Q: The target is a bacterial head-tail connector protein, with this sequence: MEFQVVKGARTEGAAIITLEQAKANSKIDYDYEDALLQMYVDAIVDEFEGYTGSVILEREVSLYGSQWPTAKLVTGISPVQHISAVKYMDVDGVEQTLPTANYTVLKYDSGNGPKIVFNGELPEVEDDNDEAIEIQLVAGYATADMPSDIKKAALLSFSAVETFREDMPIKYNRTIYAVLQPYKKY

The starting minibinder is: DDDDEEEEKKKMLKEIYELKEEIDKLMKEAKKNGEKELSEELKKLLKQFATLVVRYILKFGPQ

A model of the two together, with the target as the first chain:
């Protein structure tokens, strides 16, 4: 049983670090390169998510399927803050909400994300609908809850990019690598 | 394996330096022409540059 992952837009204002934080850490006290420096921040976010395979900036994610899983459903989304709802299209094509008693979420903190087990008698869903079931979740970290070691890696990366543009050797490679290891998906 | 990794490292560094050189050229021209905002081309190159630098750091580490 294969569920399709659809990632929503990042929550407005979600950030690992702000440009102001990055500039303060690198002792940049001018504004005329802010557009350029913001692109460094944006690239770091994208590369960290690509490297770790994790959703770092908070966003809604939907998992779509055609049938209820008969075994544990591995979400493959890490981290997950919570499951918002499980929706399904009934046999008449009407959207319904699955009661929370009908599923259990296991191991929110697992490296491959939580697993979902469906319990009890499950309702029939609309035939020939690849999106008959929708699991809605919130993934990533809210800005207020962003892990400090991810923020540190981002600050070090920003400094490295800025220094390399100024013809300085890259010198913080090992620290950035080591700090991100706990956040890589298996 | 070590020779292949070192060759890949050199190729990625070369690409990074080529991007930097092109960026520096366009930035110098923009300043000469009194341009206050980054062009869309320059924005794209800057993001590519930062992307490759971070990717290089993560892939090859300290050497």
């Amino acid at each position: 049983m294969e569920f399709q992952v659809v990632k929503g837009a990042r929550t407005e204002g979600a950030a690992i670090i702000t440009l102001e934080q990055a500039k303060a850490n690198s002792k940049i006290d001018y504004d005329y390169e802010d557009a350029l420096l913001q692109m460094y921040v944006d690239a770091i976010v994208d590369e960290f998510e690509g490297y770790t395979g994790s959703v770092i900036l908070e966003r809604e994610v939907s998992l779509y399927g055609s049938q209820w899983p008969t075994a544990k459903l591995v979400t493959g989304i890490s981290p997950v803050q919570h499951i918002s709802a499980v929706k399904y299209m009934d046999v008449d094509g009407v959207e319904q909400t699955l009661p929370t008693a009908n599923y259990t979420v296991l191991k929110y903190d697992s490296g491959n994300g939580p697993k979902i087990v469906f319990n009890g008698e499950l309702p029939e869903v609309e035939d020939d609908n690849d999106e008959a079931i929708e699991i809605q979740l919130v993934a990533g970290y809210a800005t207020a809850d962003m892990p400090s070691d991810i923020k540190k890696a981002a600050l070090l990366s920003f400094s490295a990019v800025e220094t390399f543009r100024e013809d300085m050797p890259i010198k913080y490679n090992r620290t950035i690598y080591a700090v991100l290891q706990p956040y890589k998906k298996y | 394996d070590d020779d292949d990794e070192e060759e890949e490292k050199k190729k990625m560094l070369k690409e990074i330096y080529e991007l930097k050189e092109e960026i520096d050229k366009l930035m110098k021209e923009a300043k000469k022409n009194g341009e206050k905002e980054l062009s869309e081309e320059l924005k794209k190159l800057l993001k590519q540059f930062a992307t490759l630098v971070v990717r290089y750091i993560l892939k090859f580490g300290p050497q």

A: All the structures and outcomes here are computed predictions, and none is an experimental measurement.

Q: The first round gives the binder leucine in place of Phe49 and glutamate in place of Leu58, both in helix 2. What happens?

A: Predicted affinity decreases sharply, and the binder cannot be placed reliably. Phe49 had rested on the target's Val161, Phe164 and Arg165, and Leu58 on its Tyr51, Ile176 and Leu180. A charge probably suits that greasy patch poorly, but either mutation could be responsible.

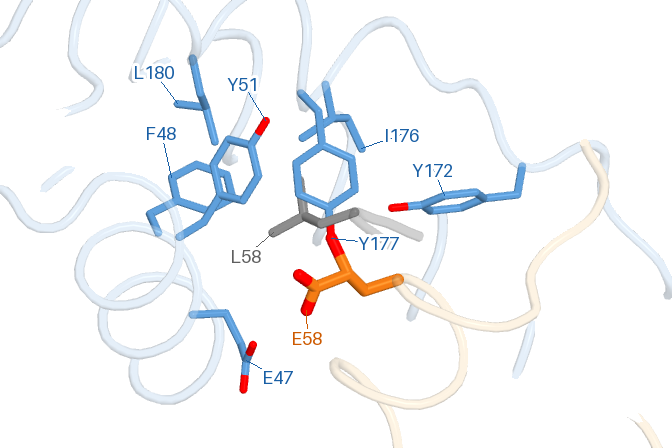
Glutamate in place of Leu58 near the target's Tyr51, Ile176 and Leu180, with the old side chain gray, the new one orange and target residues blue. Here and below, any dashes link polar atoms that lie close in one sampled model; the discussion ignores those that don't recur across predictions.

Q: What about leucine in place of Lys20, in helix 1?

A: It is predicted to weaken binding, leaving the docking uncertain. Lys20 had lain against the target's Arg165 and formed a salt bridge with its Asp167, a pairing that uncharged leucine cannot make.

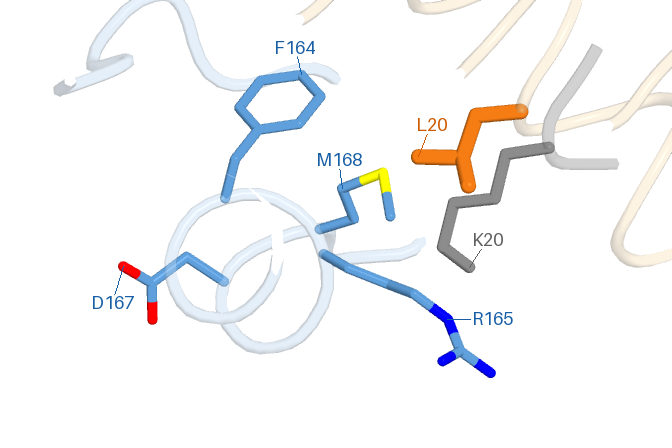
Leucine in place of Lys20, with the target's Arg165 and Asp167.

Q: And aspartate in place of Leu46 with glutamate in place of Arg55, in helix 2?

A: Predicted affinity hardly moves, so the starting design remains the parent sequence. Asp46 still touches the target's Leu36 and adds a hydrogen bond to its Tyr40. Glu55 replaces a salt bridge to the target's Glu47 with a like-charge encounter. A gain may be offsetting a loss.

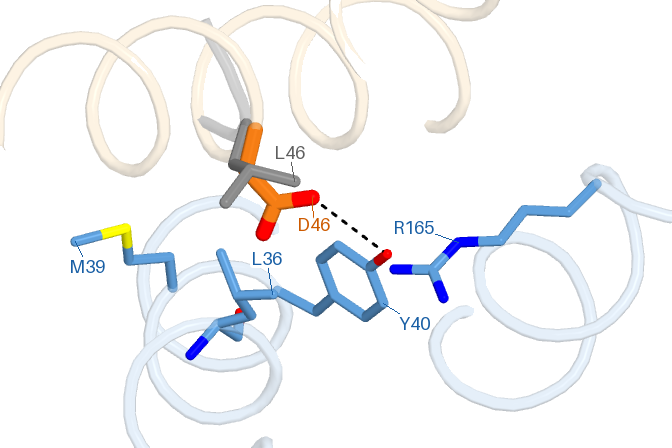
Aspartate in place of Leu46, with the target's Leu36 and Tyr40.

Q: How does glutamine in place of Phe49 fare alongside leucine in place of Ala50?

A: The pair underperforms in silico, with no dependable binding arrangement. Glutamine removes the ring from beside the target's Phe164, while leucine may crowd the spot where Ala50 met the target's Tyr40 and Val161.

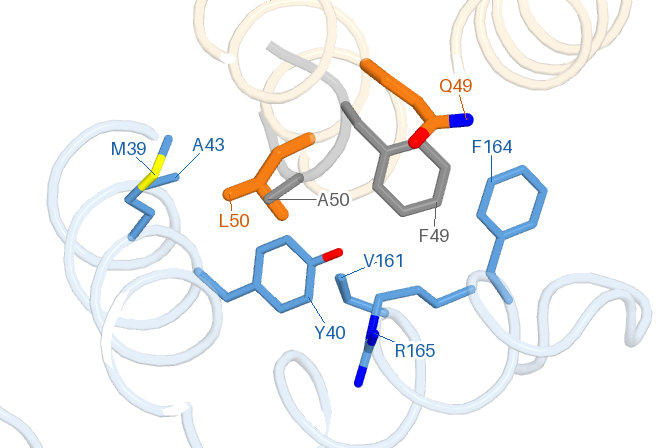
Glutamine in place of Phe49 and leucine in place of Ala50, with the target's Tyr40, Val161 and Phe164.

Q: What does leucine in place of Lys43, in helix 2, do?

A: It is predicted to strengthen binding greatly, and this becomes the parent sequence. Lysine touched the target's Met39, whereas leucine covers its Ala35 too, plausibly a better match for these nonpolar side chains. Elsewhere, the binder's Asp24 gains a salt bridge to the target's Arg165.

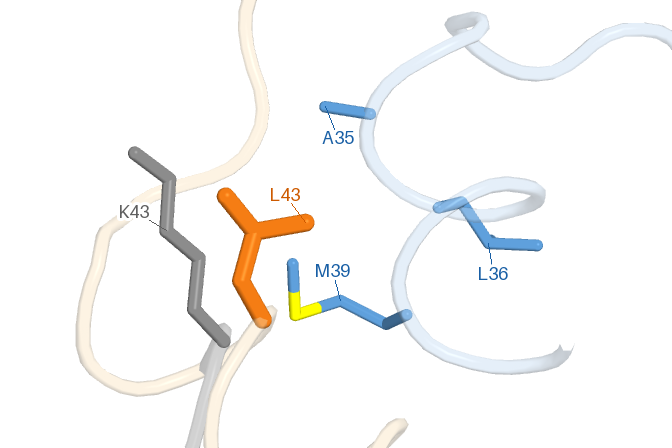
Leucine in place of Lys43, with the target's Ala35 and Met39.

Q: The next round has asparagine in place of Ile57, in helix 2, and methionine in place of Pro62, in the tail. What follows?

A: Predicted affinity falls steeply, and the complex is no longer modelled convincingly. Ile57 had only grazed the target's Ala160, Asn173 and Ile176, while Pro62 leaned on its Tyr177. Such modest contacts do not readily explain the drop.

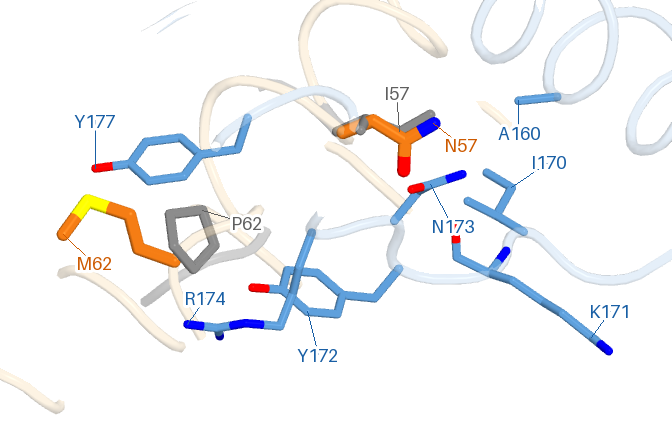
Asparagine in place of Ile57 and methionine in place of Pro62, with the target's Ala160, Asn173 and Tyr177.

Q: What about glutamate in place of Tyr17, in helix 1, with tyrosine in place of Lys47, in helix 2?

A: This design outperforms the parent sequence in silico, and both mutations carry forward. Tyr47 lies along the target's Met39, Asp42 and Ala43, as lysine did, and trades a salt bridge with the target's Asp46 for a hydrogen bond. Glu17 gives up contact with the target's Phe164 and just brushes its Met168. The tyrosine ring may cover its surface better, though neither mutation is tested alone.

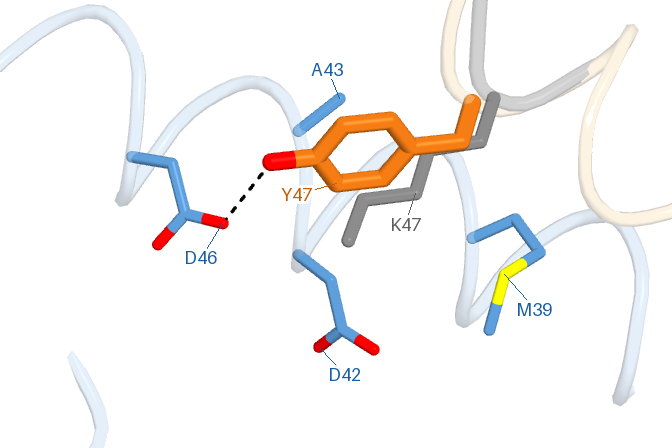
Tyrosine in place of Lys47, with the target's Met39, Asp42, Ala43 and Asp46.

Q: And lysine in place of Met27 on the binder?

A: Predicted affinity decreases. Methionine had nestled against the target's Tyr32 and Leu36. Lysine forms a salt bridge with the target's Glu33, but loses that packing and sits near its positive Arg165, apparently a poor exchange.

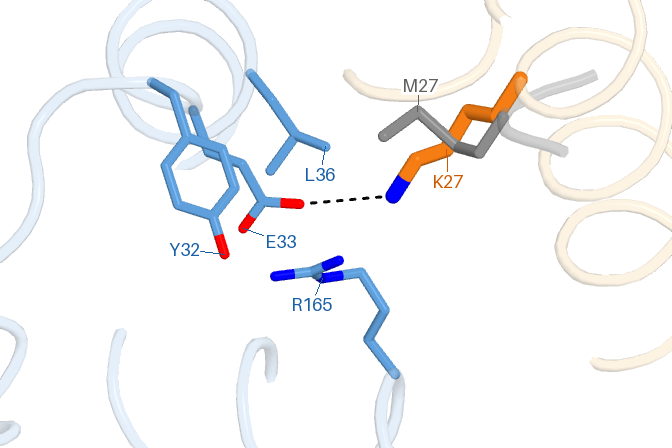
Lysine in place of Met27, with the target's Tyr32, Glu33, Leu36 and Arg165.

Q: What comes of alanine in place of Ile16, in helix 1, plus glutamate in place of Val53, in helix 2?

A: Together they are predicted to weaken binding severely, and the binder shifts position. Ile16 had touched the target's Phe164 and Met168, and Val53 its Val161 and Phe164. Now Ala16 meets the target's Ile170 and Glu53 hydrogen-bonds to its Tyr40. Both leave Phe164, suggesting that this ring needs nonpolar cover.

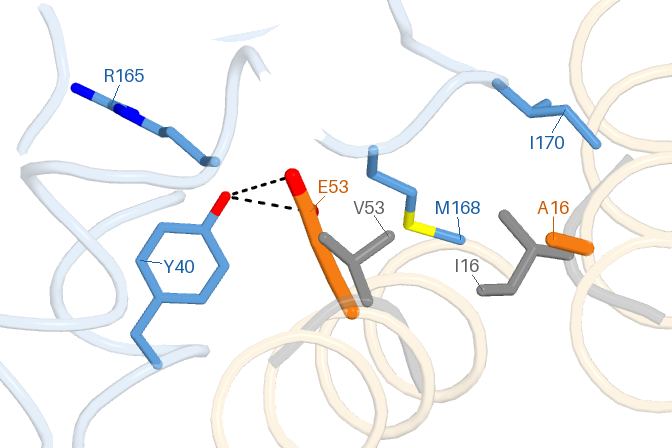
Alanine in place of Ile16 and glutamate in place of Val53 near the target's Tyr40, Met168 and Ile170, with the old binder laid onto the new pose.

Q: How about phenylalanine in place of Leu43?

A: It underperforms badly in silico, and its placement is doubtful. The rigid ring may fit poorly where leucine sat against the target's Ala35 and Met39.

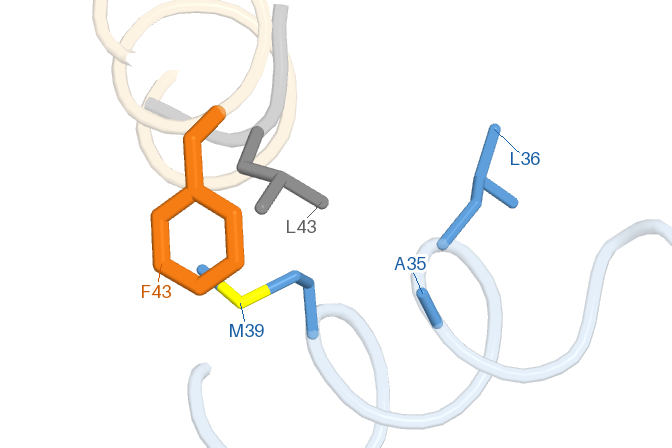
Phenylalanine in place of Leu43, with the target's Ala35 and Met39.

Q: What if the binder has valine in place of Ile16 and glutamate in place of Arg55?

A: There is a large decrease in predicted affinity. The shorter valine keeps the target's Phe164 but loses its Met168, and Glu55 again faces the like charge of the target's Glu47. Glu55 was tolerated earlier, with a different partner mutation and parent sequence, so the blame is unclear.

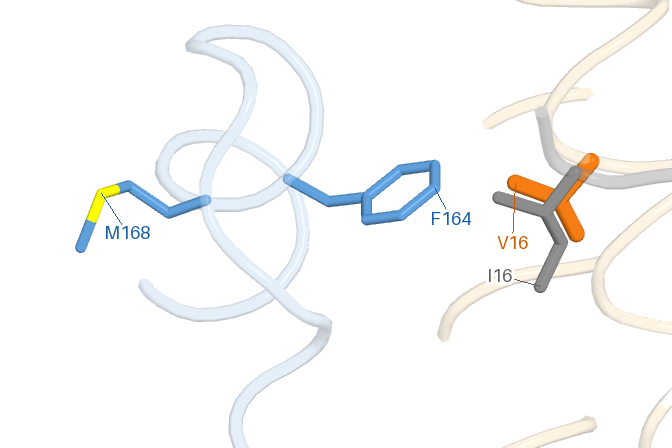
Valine in place of Ile16, with the target's Phe164 and Met168.

Q: And alanine in place of Arg55, alone?

A: That is predicted to weaken binding greatly. Alanine scarcely reaches the target's Glu47, losing both the salt bridge and arginine's packing. Arg55 therefore seems important in this parent sequence, although the earlier neutral round shows that context matters.

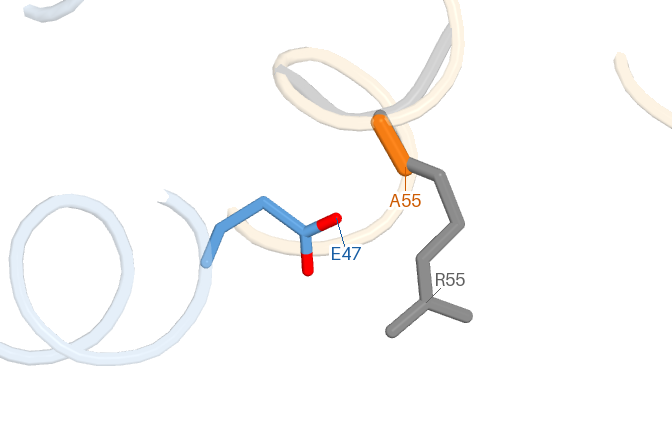
Alanine in place of Arg55, with the target's Glu47.

Q: What does glutamate in place of Tyr56, in helix 2, bring?

A: Predicted affinity is essentially unchanged, and the mutation is not kept. Tyrosine touched the target's Phe164, while glutamate rests against and hydrogen-bonds to its Tyr172, perhaps an even trade.

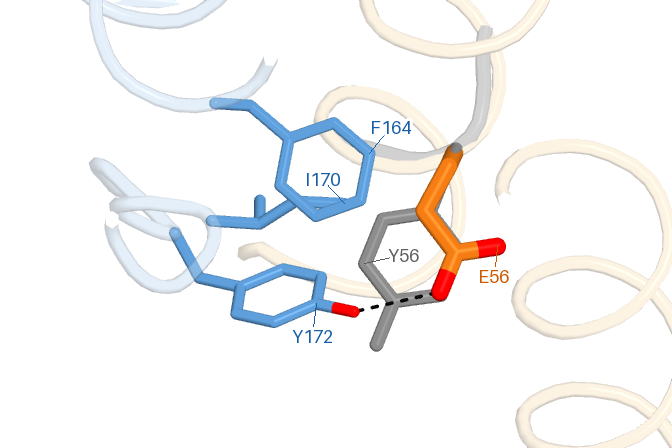
Glutamate in place of Tyr56, with the target's Phe164 and Tyr172.

Q: And glutamine in place of Leu46?

A: It performs about as well in silico, so leucine stays. Glutamine preserves the contacts with the target's Leu36 and Tyr40 and hydrogen-bonds to the latter. That tyrosine's hydroxyl may be why polar side chains are tolerated here.

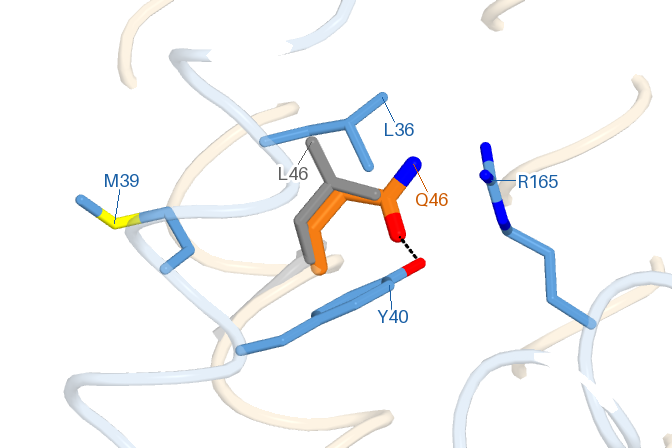
Glutamine in place of Leu46, with the target's Leu36 and Tyr40.

Q: How does valine in place of Ile16 fare with methionine in place of Arg55?

A: Predicted affinity drops heavily, with no trustworthy docking. Methionine is long but cannot form arginine's salt bridge to the target's Glu47, and valine offers less surface to its Phe164 and Met168. Either could contribute.

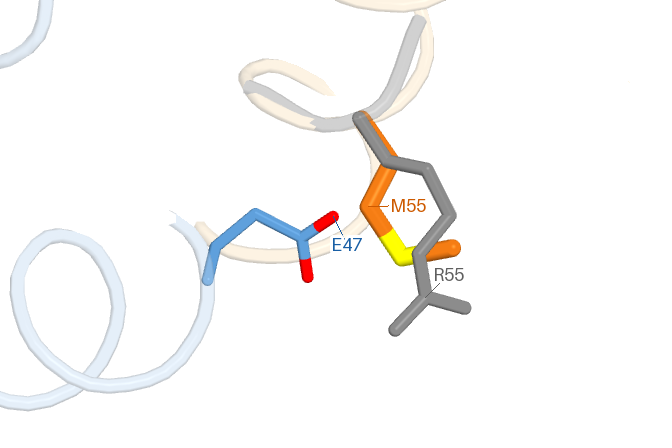
Methionine in place of Arg55 near the target's Glu47, with the variant laid onto the earlier design's pose.

Q: What about alanine in place of Thr51, in helix 2, with histidine in place of Pro62?

A: Predicted affinity increases, and both join the parent sequence. Ala51 settles against the target's Glu47, which threonine only skimmed. His62 retains proline's contact with the target's Tyr177 and adds a backbone hydrogen bond to its Arg174. The binder's Tyr56 also reaches the target's Tyr172. A closer fit may explain the gain, but the credit cannot be divided.

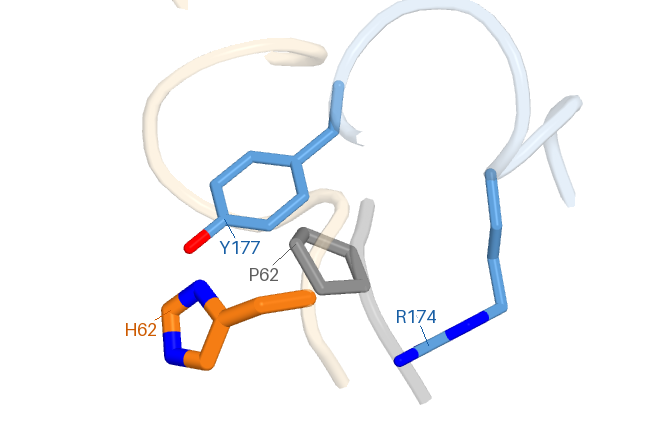
Histidine in place of Pro62, with the target's Arg174 and Tyr177.

Q: And tyrosine in place of Leu43?

A: It underperforms by a wide margin in silico. Tyrosine still touches the target's Ala35 and Met39, but the binder's Leu38 loses contact with the target's Leu36. Like phenylalanine, it may be too bulky here.

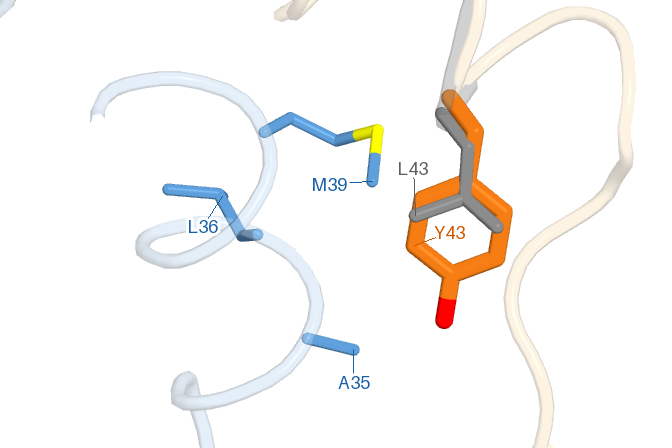
Tyrosine in place of Leu43, with the target's Ala35, Leu36 and Met39.

Q: What happens with methionine in place of Leu46 and glycine in place of Ala50?

A: Predicted affinity holds level, and neither is retained. Methionine keeps the target's Leu36, Met39 and Tyr40 and extends to its Arg165, while glycine loosens alanine's contact with the target's Tyr40 and Val161. The effects may cancel.

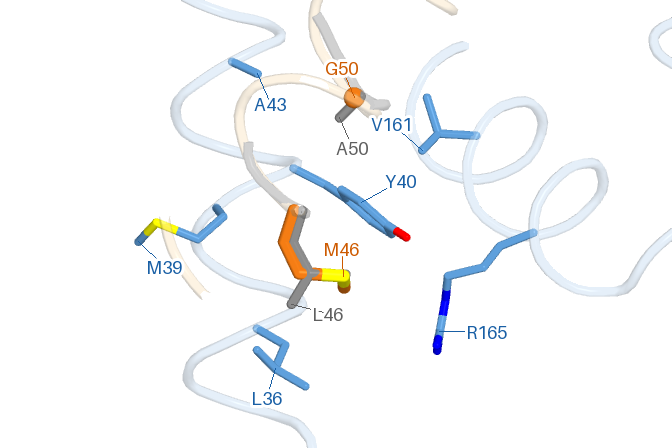
Methionine in place of Leu46 and glycine in place of Ala50, with the target's Leu36, Tyr40, Val161 and Arg165.

Q: Which design is best overall?

A: The one carrying Glu17, Leu43, Tyr47, Ala51 and His62. It far outperforms the starting design in silico, with a confidently modelled interface: DDDDEEEEKKKMLKEIEELKEEIDKLMKEAKKNGEKELSEELLKLLYQFAALVVRYILKFGHQ

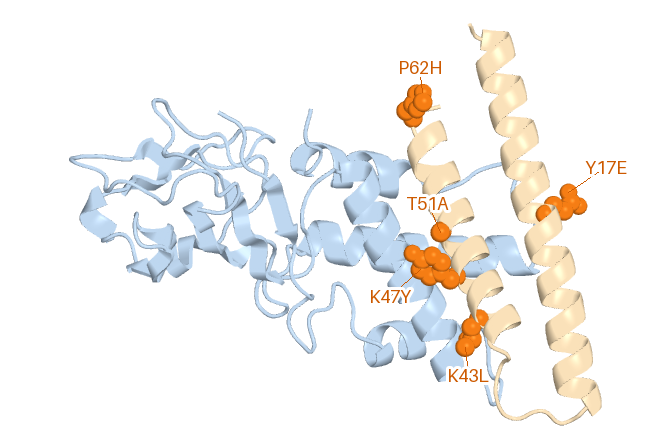
The whole final complex, with the target pale blue, the binder pale orange and side chains that differ from the start as orange spheres.

Q: What does this target want from a binder?

A: The predictions favor a largely nonpolar face on helix 2. The clearest preference is leucine at binder position 43, against the target's Ala35 and Met39. The binder's Phe49 and Val53, joined by Ile16 from helix 1, cover the target's Phe164, and Leu58 meets its Tyr51, Ile176 and Leu180, though these positions change only in paired mutations.

Around that face, the predictions favor binder Arg55 opposite the target's Glu47, and lysine over leucine at binder position 20. The binder's Tyr47, Ala51 and His62 belong to favorable pairs, its position 50 probably needs to stay small, and 46 and 56 accept polar side chains. The changes to avoid are aromatic rings at 43, lysine at 27, alanine at 55, and probably smaller or charged replacements in the nonpolar patches.